Side-chain edits in a minibinder designed against NusG

The starting design was a helical minibinder of 75 residues, modelled against the transcription termination/antitermination protein NusG from Bacillota.

Target sequence: MSDAAKWYVVHTYSGYENKVASSIEKAVENRKLHDLITAVNIPVERVTEVKDGKTREIERKLFPGYVLVKMILTDESWYLVRNTRGCTGFVGPNSNKPLPLSDEEVLKMGVEKREIEINYQLGDSVRVIDGPLAGFIGVVDELEPEKNKVRVVVSMFGRETPVELELDQVETLGD

Starting binder sequence: QPRIDSSDITLYYMALESLEEAMERAGADSEAEYERIVREQIRAFKRAFPGFSRRELERLFRLALREYLRELARR

Here is the predicted structure of the unmutated complex.
């Protein structure tokens, strides 16, 4: 019996990932089981798409057929997940004994973002240090550390462009 | 030296299941097709989980392929 929630991998029919995740989240809310099931995640990547001459960002599933669930494994949490329509079982050698992700797997899979210590705040001048805008300088306009997001207004040749970045893609210029 | 330990075992089962699904979807029945699918799966896993080296993924998928072929022979 574990007192700590761990990440488990749930297999689904291809195309059912969003439905399974949404159903689990809804069942958790309806049954007030937030203490047992604390997160549901579908691994996605953000991909730039060009359509009709326009560029937009879309999300594409990194692994069709899988949903990640952070939970304390009990009979109740197990049955909730296992009985979700579209769920085919937990990843592991035995679906009655699901395998949690190890700490190393959690880290290497990037399932959870680590808390990032930052040295900047709203209104600070910062440099972008990673990504396609690396080297540009801007001012922090919005900061959502709990979502690992910072919005920086970057000045490029006199044009100010707000961009959304991750906390570790930005560093202070000092103050 | 041994490469699969308890810290990678869930990833191994993910690899095996993903490989099995890809093989069945393609109707793979030749060594050339097995190798192509394995390479495609390794690329996909590397993109999804950049914290794993390509060498680690190659080892995991070769073990998964071996197990898949053993199971196929039993059917």
């Amino acid at each position: 019996m574990s007192d700590a929630a761990k990440w488990y991998v749930v297999h689904t029919y291809s195309g059912y990932e969003n439905k399974v995740a949404s159903s689990i989240e809804k069942a958790v809310e309806n049954r007030k089981l937030h203490d047992l099931i604390t997160a549901v995640n579908i691994p996605v990547e953000r991909v730039t798409e060009v359509k009709d001459g326009k560029t937009r960002e879309i999300e594409r599933k990194l692994f069709p057929g899988y949903v990640l669930v952070k939970m304390i494994l009990t009979d109740e949490s197990w049955y909730l997940v296992r009985n979700t329509r579209g769920c085919t079982g937990f990843v592991g050698p035995n679906s009655n004994k699901p395998l949690p992700l190890s700490d190393e797997e959690v880290l290497k899979m990037g399932v959870e973002k680590r808390e990032i210590e930052i040295n900047y705040q709203l209104g600070d001048s910062v440099r972008v240090i990673d990504g396609p805008l690396a080297g540009f300088i801007g001012v922090v306009d919005e900061l959502e550390p709990e979502k690992n997001k910072v919005r920086v207004v970057v000045s490029m040749f006199g044009r100010e462009t707000p961009v959304e970045l991750e906390l570790d893609q930005v560093e202070t210029l000092g103050d | 030296q041994p490469r699969i330990d308890s810290s990678d075992i869930t990833l191994y089962y993910m690899a095996l299941e993903s490989l099995e699904e890809a093989m069945e979807r393609a109707g793979a029945d030749s060594e050339a097709e097995y190798e192509r699918i394995v390479r495609e799966q390794i690329r996909a896993f590397k993109r999804a989980f950049p914290g794993f080296s390509r060498r680690e993924l190659e080892r995991l998928f070769r073990l998964a392929l071996r197990e898949y072929l053993r199971e196929l022979a039993r059917r």

The binder's first helix began beside target residues L99 to E105 and ran past V91 toward Y66. Its second helix lay against the target's F63, and the following loop covered K108 and M109. All structures and binding effects described here were computed, not measured. Each candidate was compared with its parent, the best design up to that point.

The first candidate combined L to D at position 11 with E to Q at position 17. Binder L11 had hydrogen-bonded through its backbone to target E105, while E17 only grazed the target's H11, Y66, V91 and G92. It ranked lower, with no reliable placement on the target, and was discarded. An aspartate might have been repelled by target E105, but the two edits could not be separated.

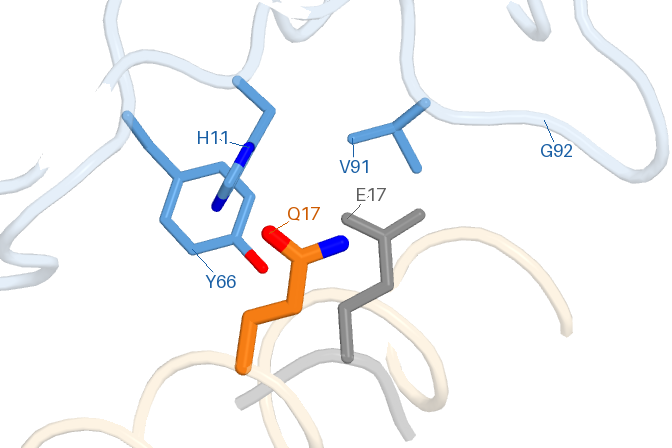
E to Q at position 17 beside target H11, Y66, V91 and G92, with the old side chain gray, the new one orange and target residues blue. Only one of the repeated predictions is pictured each time, with dashes for its possible hydrogen bonds; the text counts only contacts that most of the models share.

The next candidate carried L to I at position 11 and P to G at position 50. The leucine had its backbone bond to target E105, and the proline brushed target K108. This pair ranked higher and became the parent. The isoleucine kept the bond and settled against the target's L101, E105 and M109, whereas the glycine remained marginal. Better nonpolar packing at position 11 was a plausible cause, although both edits were present.

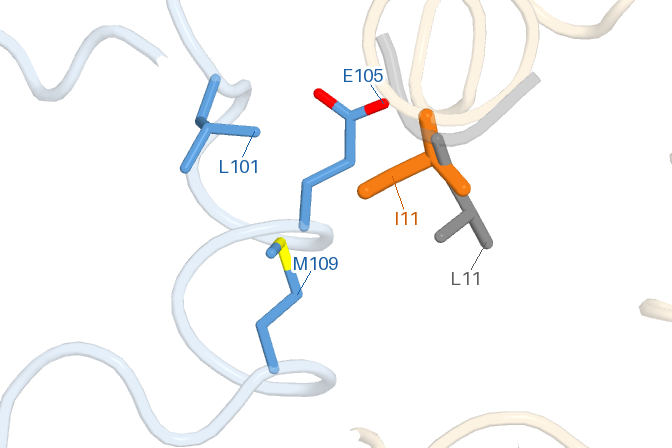
L to I at position 11, with target L101, E105 and M109.

I to L at position 11 then reversed one of those edits, replacing the side chain that touched target L101, E105 and M109. The candidate ranked lower, so isoleucine stayed. Leucine kept the backbone bond but rested only against M109. Because binder G50 was present in both designs, this isolated a benefit from isoleucine, whose branch near the backbone probably fitted the site better.

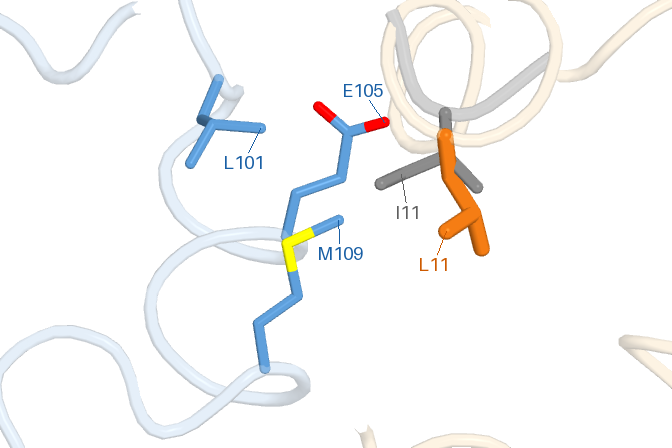
I to L at position 11, with target L101, E105 and M109.

D to Q at position 8 changed a loop residue whose negative charge had lain near target E105. The result ranked higher and was carried forward. The glutamine hydrogen-bonded to target E104. A neutral amide likely suited this acidic patch because it could donate a hydrogen bond without being repelled.

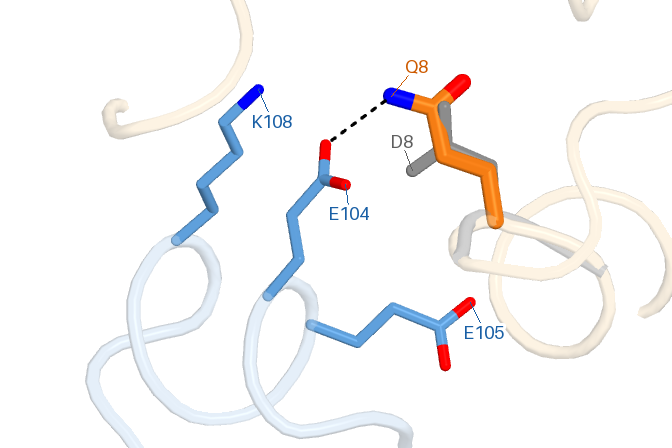
D to Q at position 8, with target E104, E105 and K108.

S to T at position 7 came with A to V at position 48. The serine had hydrogen-bonded to target S102 and E104, and the alanine had touched target L62 and F63. Together they ranked lower and were dropped. Both new residues kept those contacts, and the valine added a backbone bond to target G110. However, binder Q8 lost its bond, and binder M14 and F52 lost touch with target M109. Added bulk at either position may have disturbed the fit.

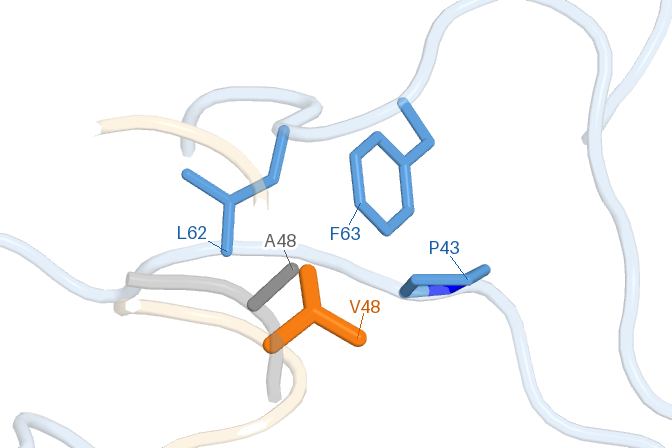
A to V at position 48, with target P43, L62 and F63 and the old binder overlaid on the new pose.

F to L at position 45 replaced a ring that lay against target F63. The ranking was essentially unchanged, and the parent was kept. Leucine reached the same residue, suggesting that a nonpolar side chain could serve here without being aromatic.

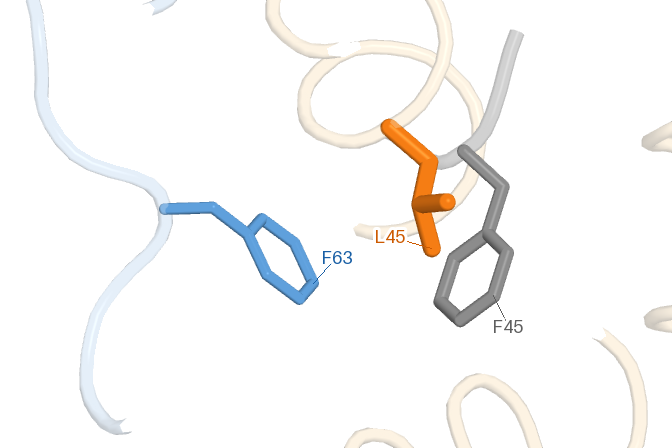
F to L at position 45, with target F63.

Another candidate paired S to L at position 7 with F to H at position 52. The serine had bonded to target S102 and E104, and the phenylalanine had covered target E105, K108 and M109. It ranked far lower and was rejected. The binder moved, bringing the leucine against target K108 and M109 and leaving the histidine without a lasting contact. Hydrogen bonds from binder Q8, I9 and T10 also disappeared. Losing either the serine hydroxyl or the nonpolar ring could have been responsible.

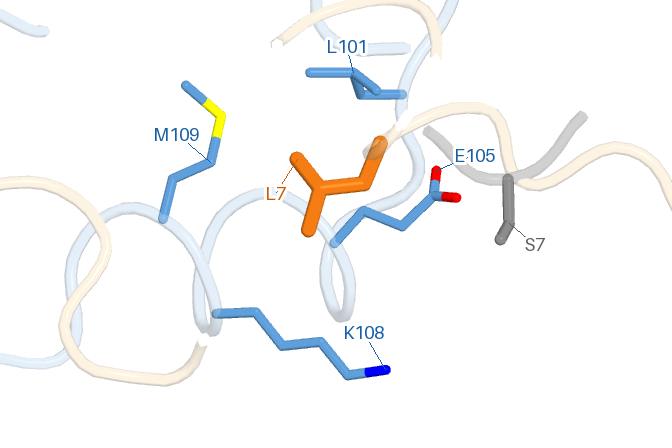
S to L at position 7, with target L101, E105, K108 and M109 and the old binder overlaid on the new pose.

F to G at position 52 removed, on its own, the ring over target E105, K108 and M109. This candidate also ranked far below the parent and was set aside. Glycine made no persistent contact, and neighbouring binder G51 lost its backbone bond to target K108. The ring probably both covered the nonpolar parts of these target side chains and steadied the binder's loop.

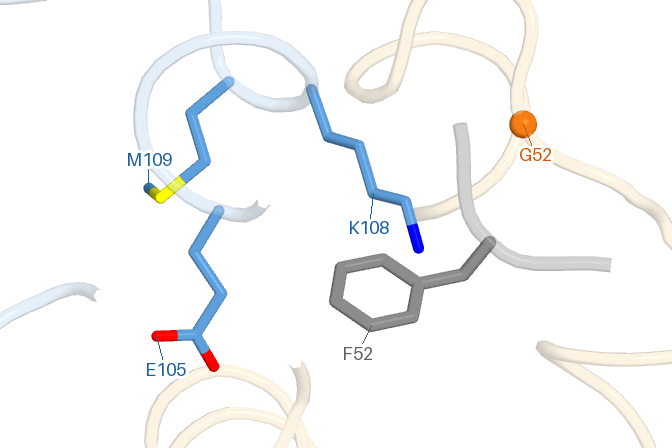
F to G at position 52, with target E105, K108 and M109.

Y to N at position 13 altered a residue spanning target G92, P93 and L99. The candidate ranked about level with the parent, which remained in place. Asparagine reached only G92, so the tyrosine's wider coverage apparently contributed little.

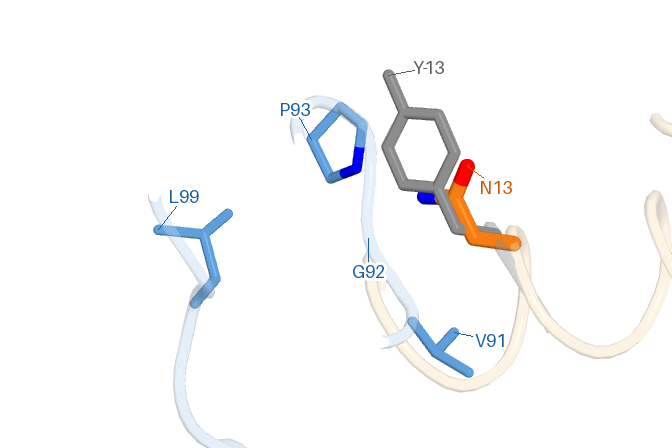
Y to N at position 13, with target V91, G92, P93 and L99.

E to R at position 21 reversed the charge of a residue hydrogen-bonded to target H11. The ranking hardly moved, and the edit was not adopted. Arginine lay against target H11 and bonded to both it and Y66. The additional contacts brought no predicted gain, perhaps because water competed for these polar groups.

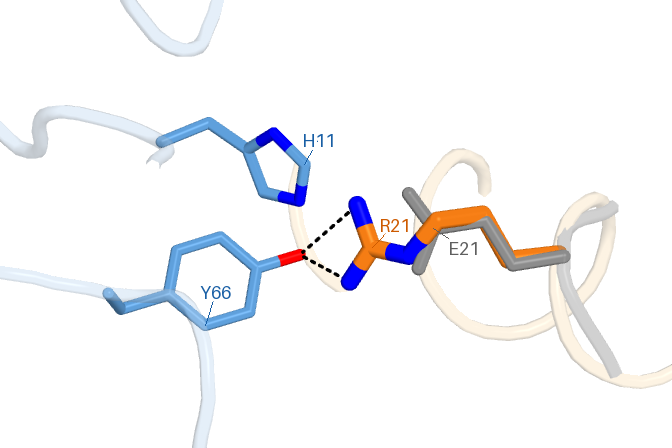
E to R at position 21, with target H11 and Y66.

T to L at position 10 replaced a residue that hydrogen-bonded to the backbone of target P100, touched L101 and bonded through its own backbone to E105. The two designs ranked similarly, and threonine was retained. Leucine gave up the P100 bond but kept the E105 bond and nestled among target V91, L99, P100 and L101. Nonpolar packing may have offset the lost polar interaction.

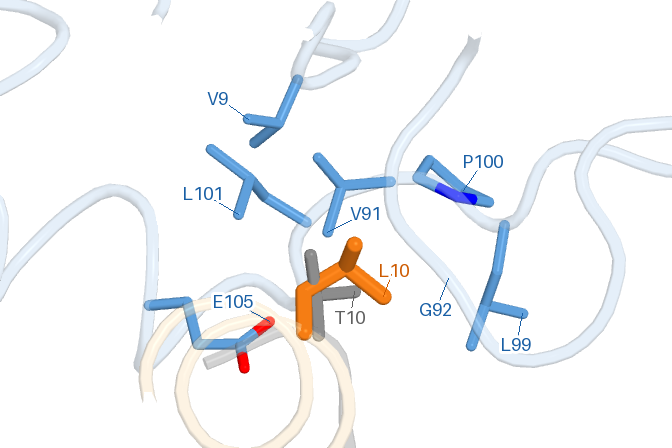
T to L at position 10, with target V9, V91, G92, L99, P100, L101 and E105.

T to W at position 10 was combined with E to F at position 17. The threonine had engaged target P100, L101 and E105, while the glutamate in this parent touched target H11 and bonded to Y66. The candidate ranked far lower and went no further. Its position on the target could not be predicted with confidence. Either large ring might have crowded the first helix away from the surface.

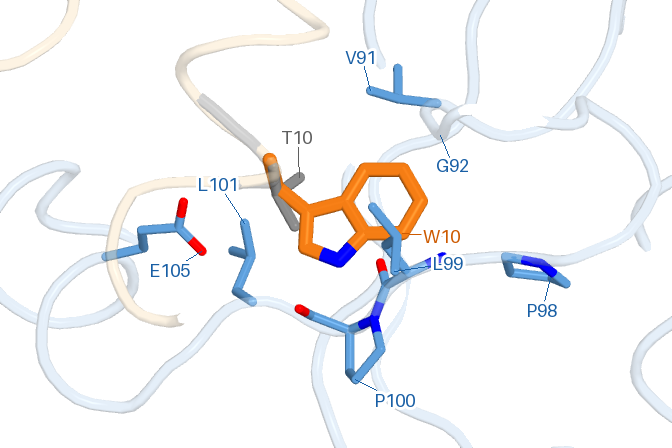
T to W at position 10, with target V91, G92, P98, L99, P100, L101 and E105 and the variant overlaid on the earlier pose.

Y to S at position 13 and E to D at position 21 shortened the binder residues touching target G92, P93 and L99 and bonding to target H11, respectively. There was little difference in rank, so the parent stood. Serine touched only G92, and aspartate had no consistent partner. This agreed with the earlier single edits in suggesting that both positions were permissive.

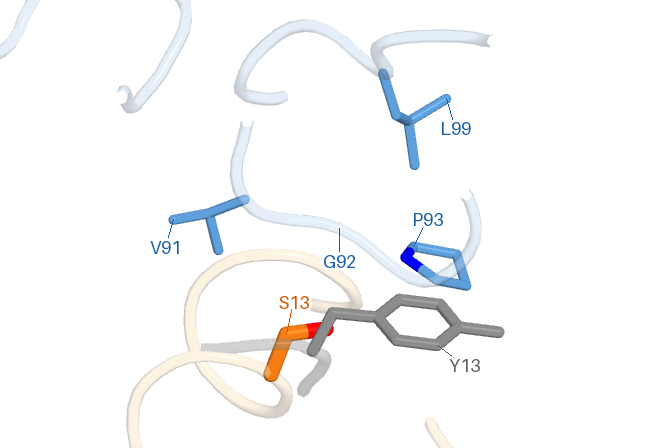
Y to S at position 13, with target V91, G92, P93 and L99.

F to Y at position 52 added a hydroxyl to the ring lying over target E105, K108 and M109. This candidate ranked far higher and became the parent. Tyrosine stayed against K108 and M109, while elsewhere binder I9 reached target P93 and binder M14 formed a backbone bond to target Y66. The hydroxyl may have suited the charged surroundings, but it showed no hydrogen bond to the target, and the contacts did not explain so large a gain.

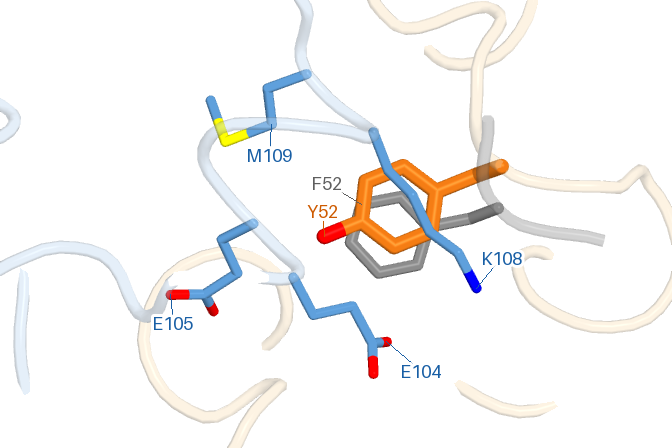
F to Y at position 52, with target E104, E105, K108 and M109.

A to P at position 44 changed a second-helix residue that only skimmed target E45 and F63. It ranked far lower and was not kept. Proline pressed against F63, but the binder shifted and lost the contacts its I9 and M14 had just gained. Since proline cannot donate a backbone hydrogen bond, it likely distorted the helix.

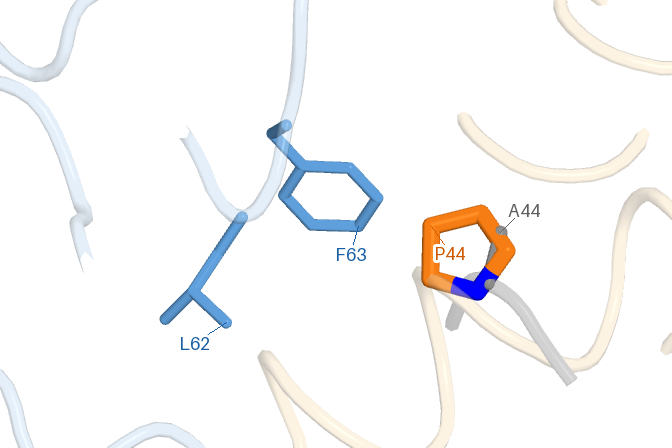
A to P at position 44, with target L62 and F63 and the old binder overlaid on the new pose.

A to F at position 48 enlarged a residue that now sat against target E45 and F63. The candidate fell far below the parent in rank and was discarded. Phenylalanine touched target L62 and F63, while adjacent binder R47 lost its backbone bond to target R46. The space was probably too tight for a ring, consistent with the earlier result for the pair containing valine.

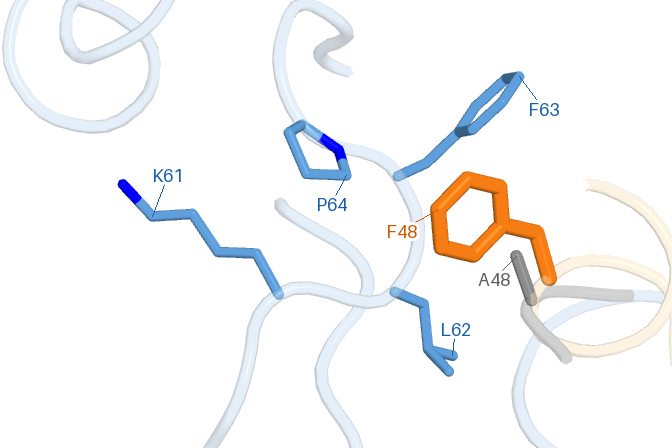
A to F at position 48, with target K61, L62, F63 and P64 and the old binder overlaid on the new pose.

S to A at position 7 accompanied I to Y at position 9. The serine had bonded to target S102 and E104, and the isoleucine had touched target P93 and L99 and made a backbone bond to E105. The pair ranked far lower, leaving the parent unchanged. Alanine lost hold of the target, tyrosine lay against target S102 and E105 instead, and binder Q8 lost its bond. Disruption of this hydrogen-bond network was a likely cause, though neither edit was isolated.

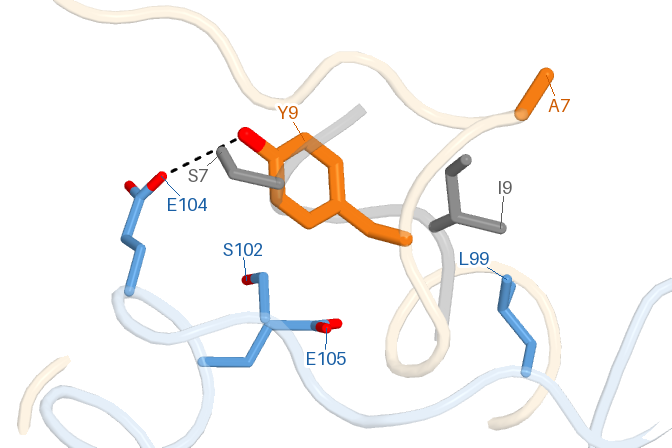
I to Y at position 9 and S to A at position 7, with target L99, S102, E104 and E105 and the old binder overlaid on the new pose.

The best design overall carried D to Q at position 8, L to I at position 11, P to G at position 50 and F to Y at position 52. It ranked far higher than the starting design, and its interface was predicted with confidence.

Final binder sequence: QPRIDSSQITIYYMALESLEEAMERAGADSEAEYERIVREQIRAFKRAFGGYSRRELERLFRLALREYLRELARR

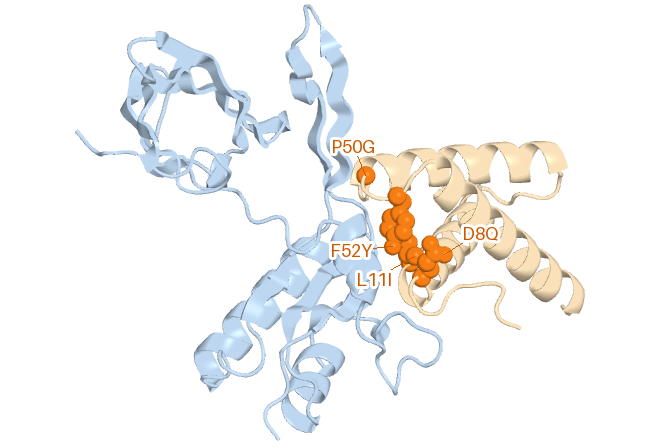
The whole final complex, with the target pale blue, the binder pale orange and the side chains differing from the start as orange spheres.

The predictions favored a binder anchored around the target's E104, E105, K108 and M109. This called for a six-membered aromatic ring at binder position 52, best of all tyrosine, isoleucine rather than leucine at 11, and neutral glutamine rather than aspartate at 8. Backbone bonds from binder residues 9 to 11 held target E105, and binder M14 lay against target V9, Y66 and M109. Serine at 7 appeared worth keeping, although it was only ever changed alongside another residue, as was glutamate at 17.

At target F63, the predictions favored a small alanine at binder position 48, next to nonpolar residues at 45 and 49. Positions 13 and 21 tolerated varied polar side chains, and 10 and 45 accepted leucine without gain. The changes to avoid were removing the ring at 52, placing proline at 44, adding a bulky ring at 48 and, less certainly, introducing large aromatic residues at 9, 10 or 17.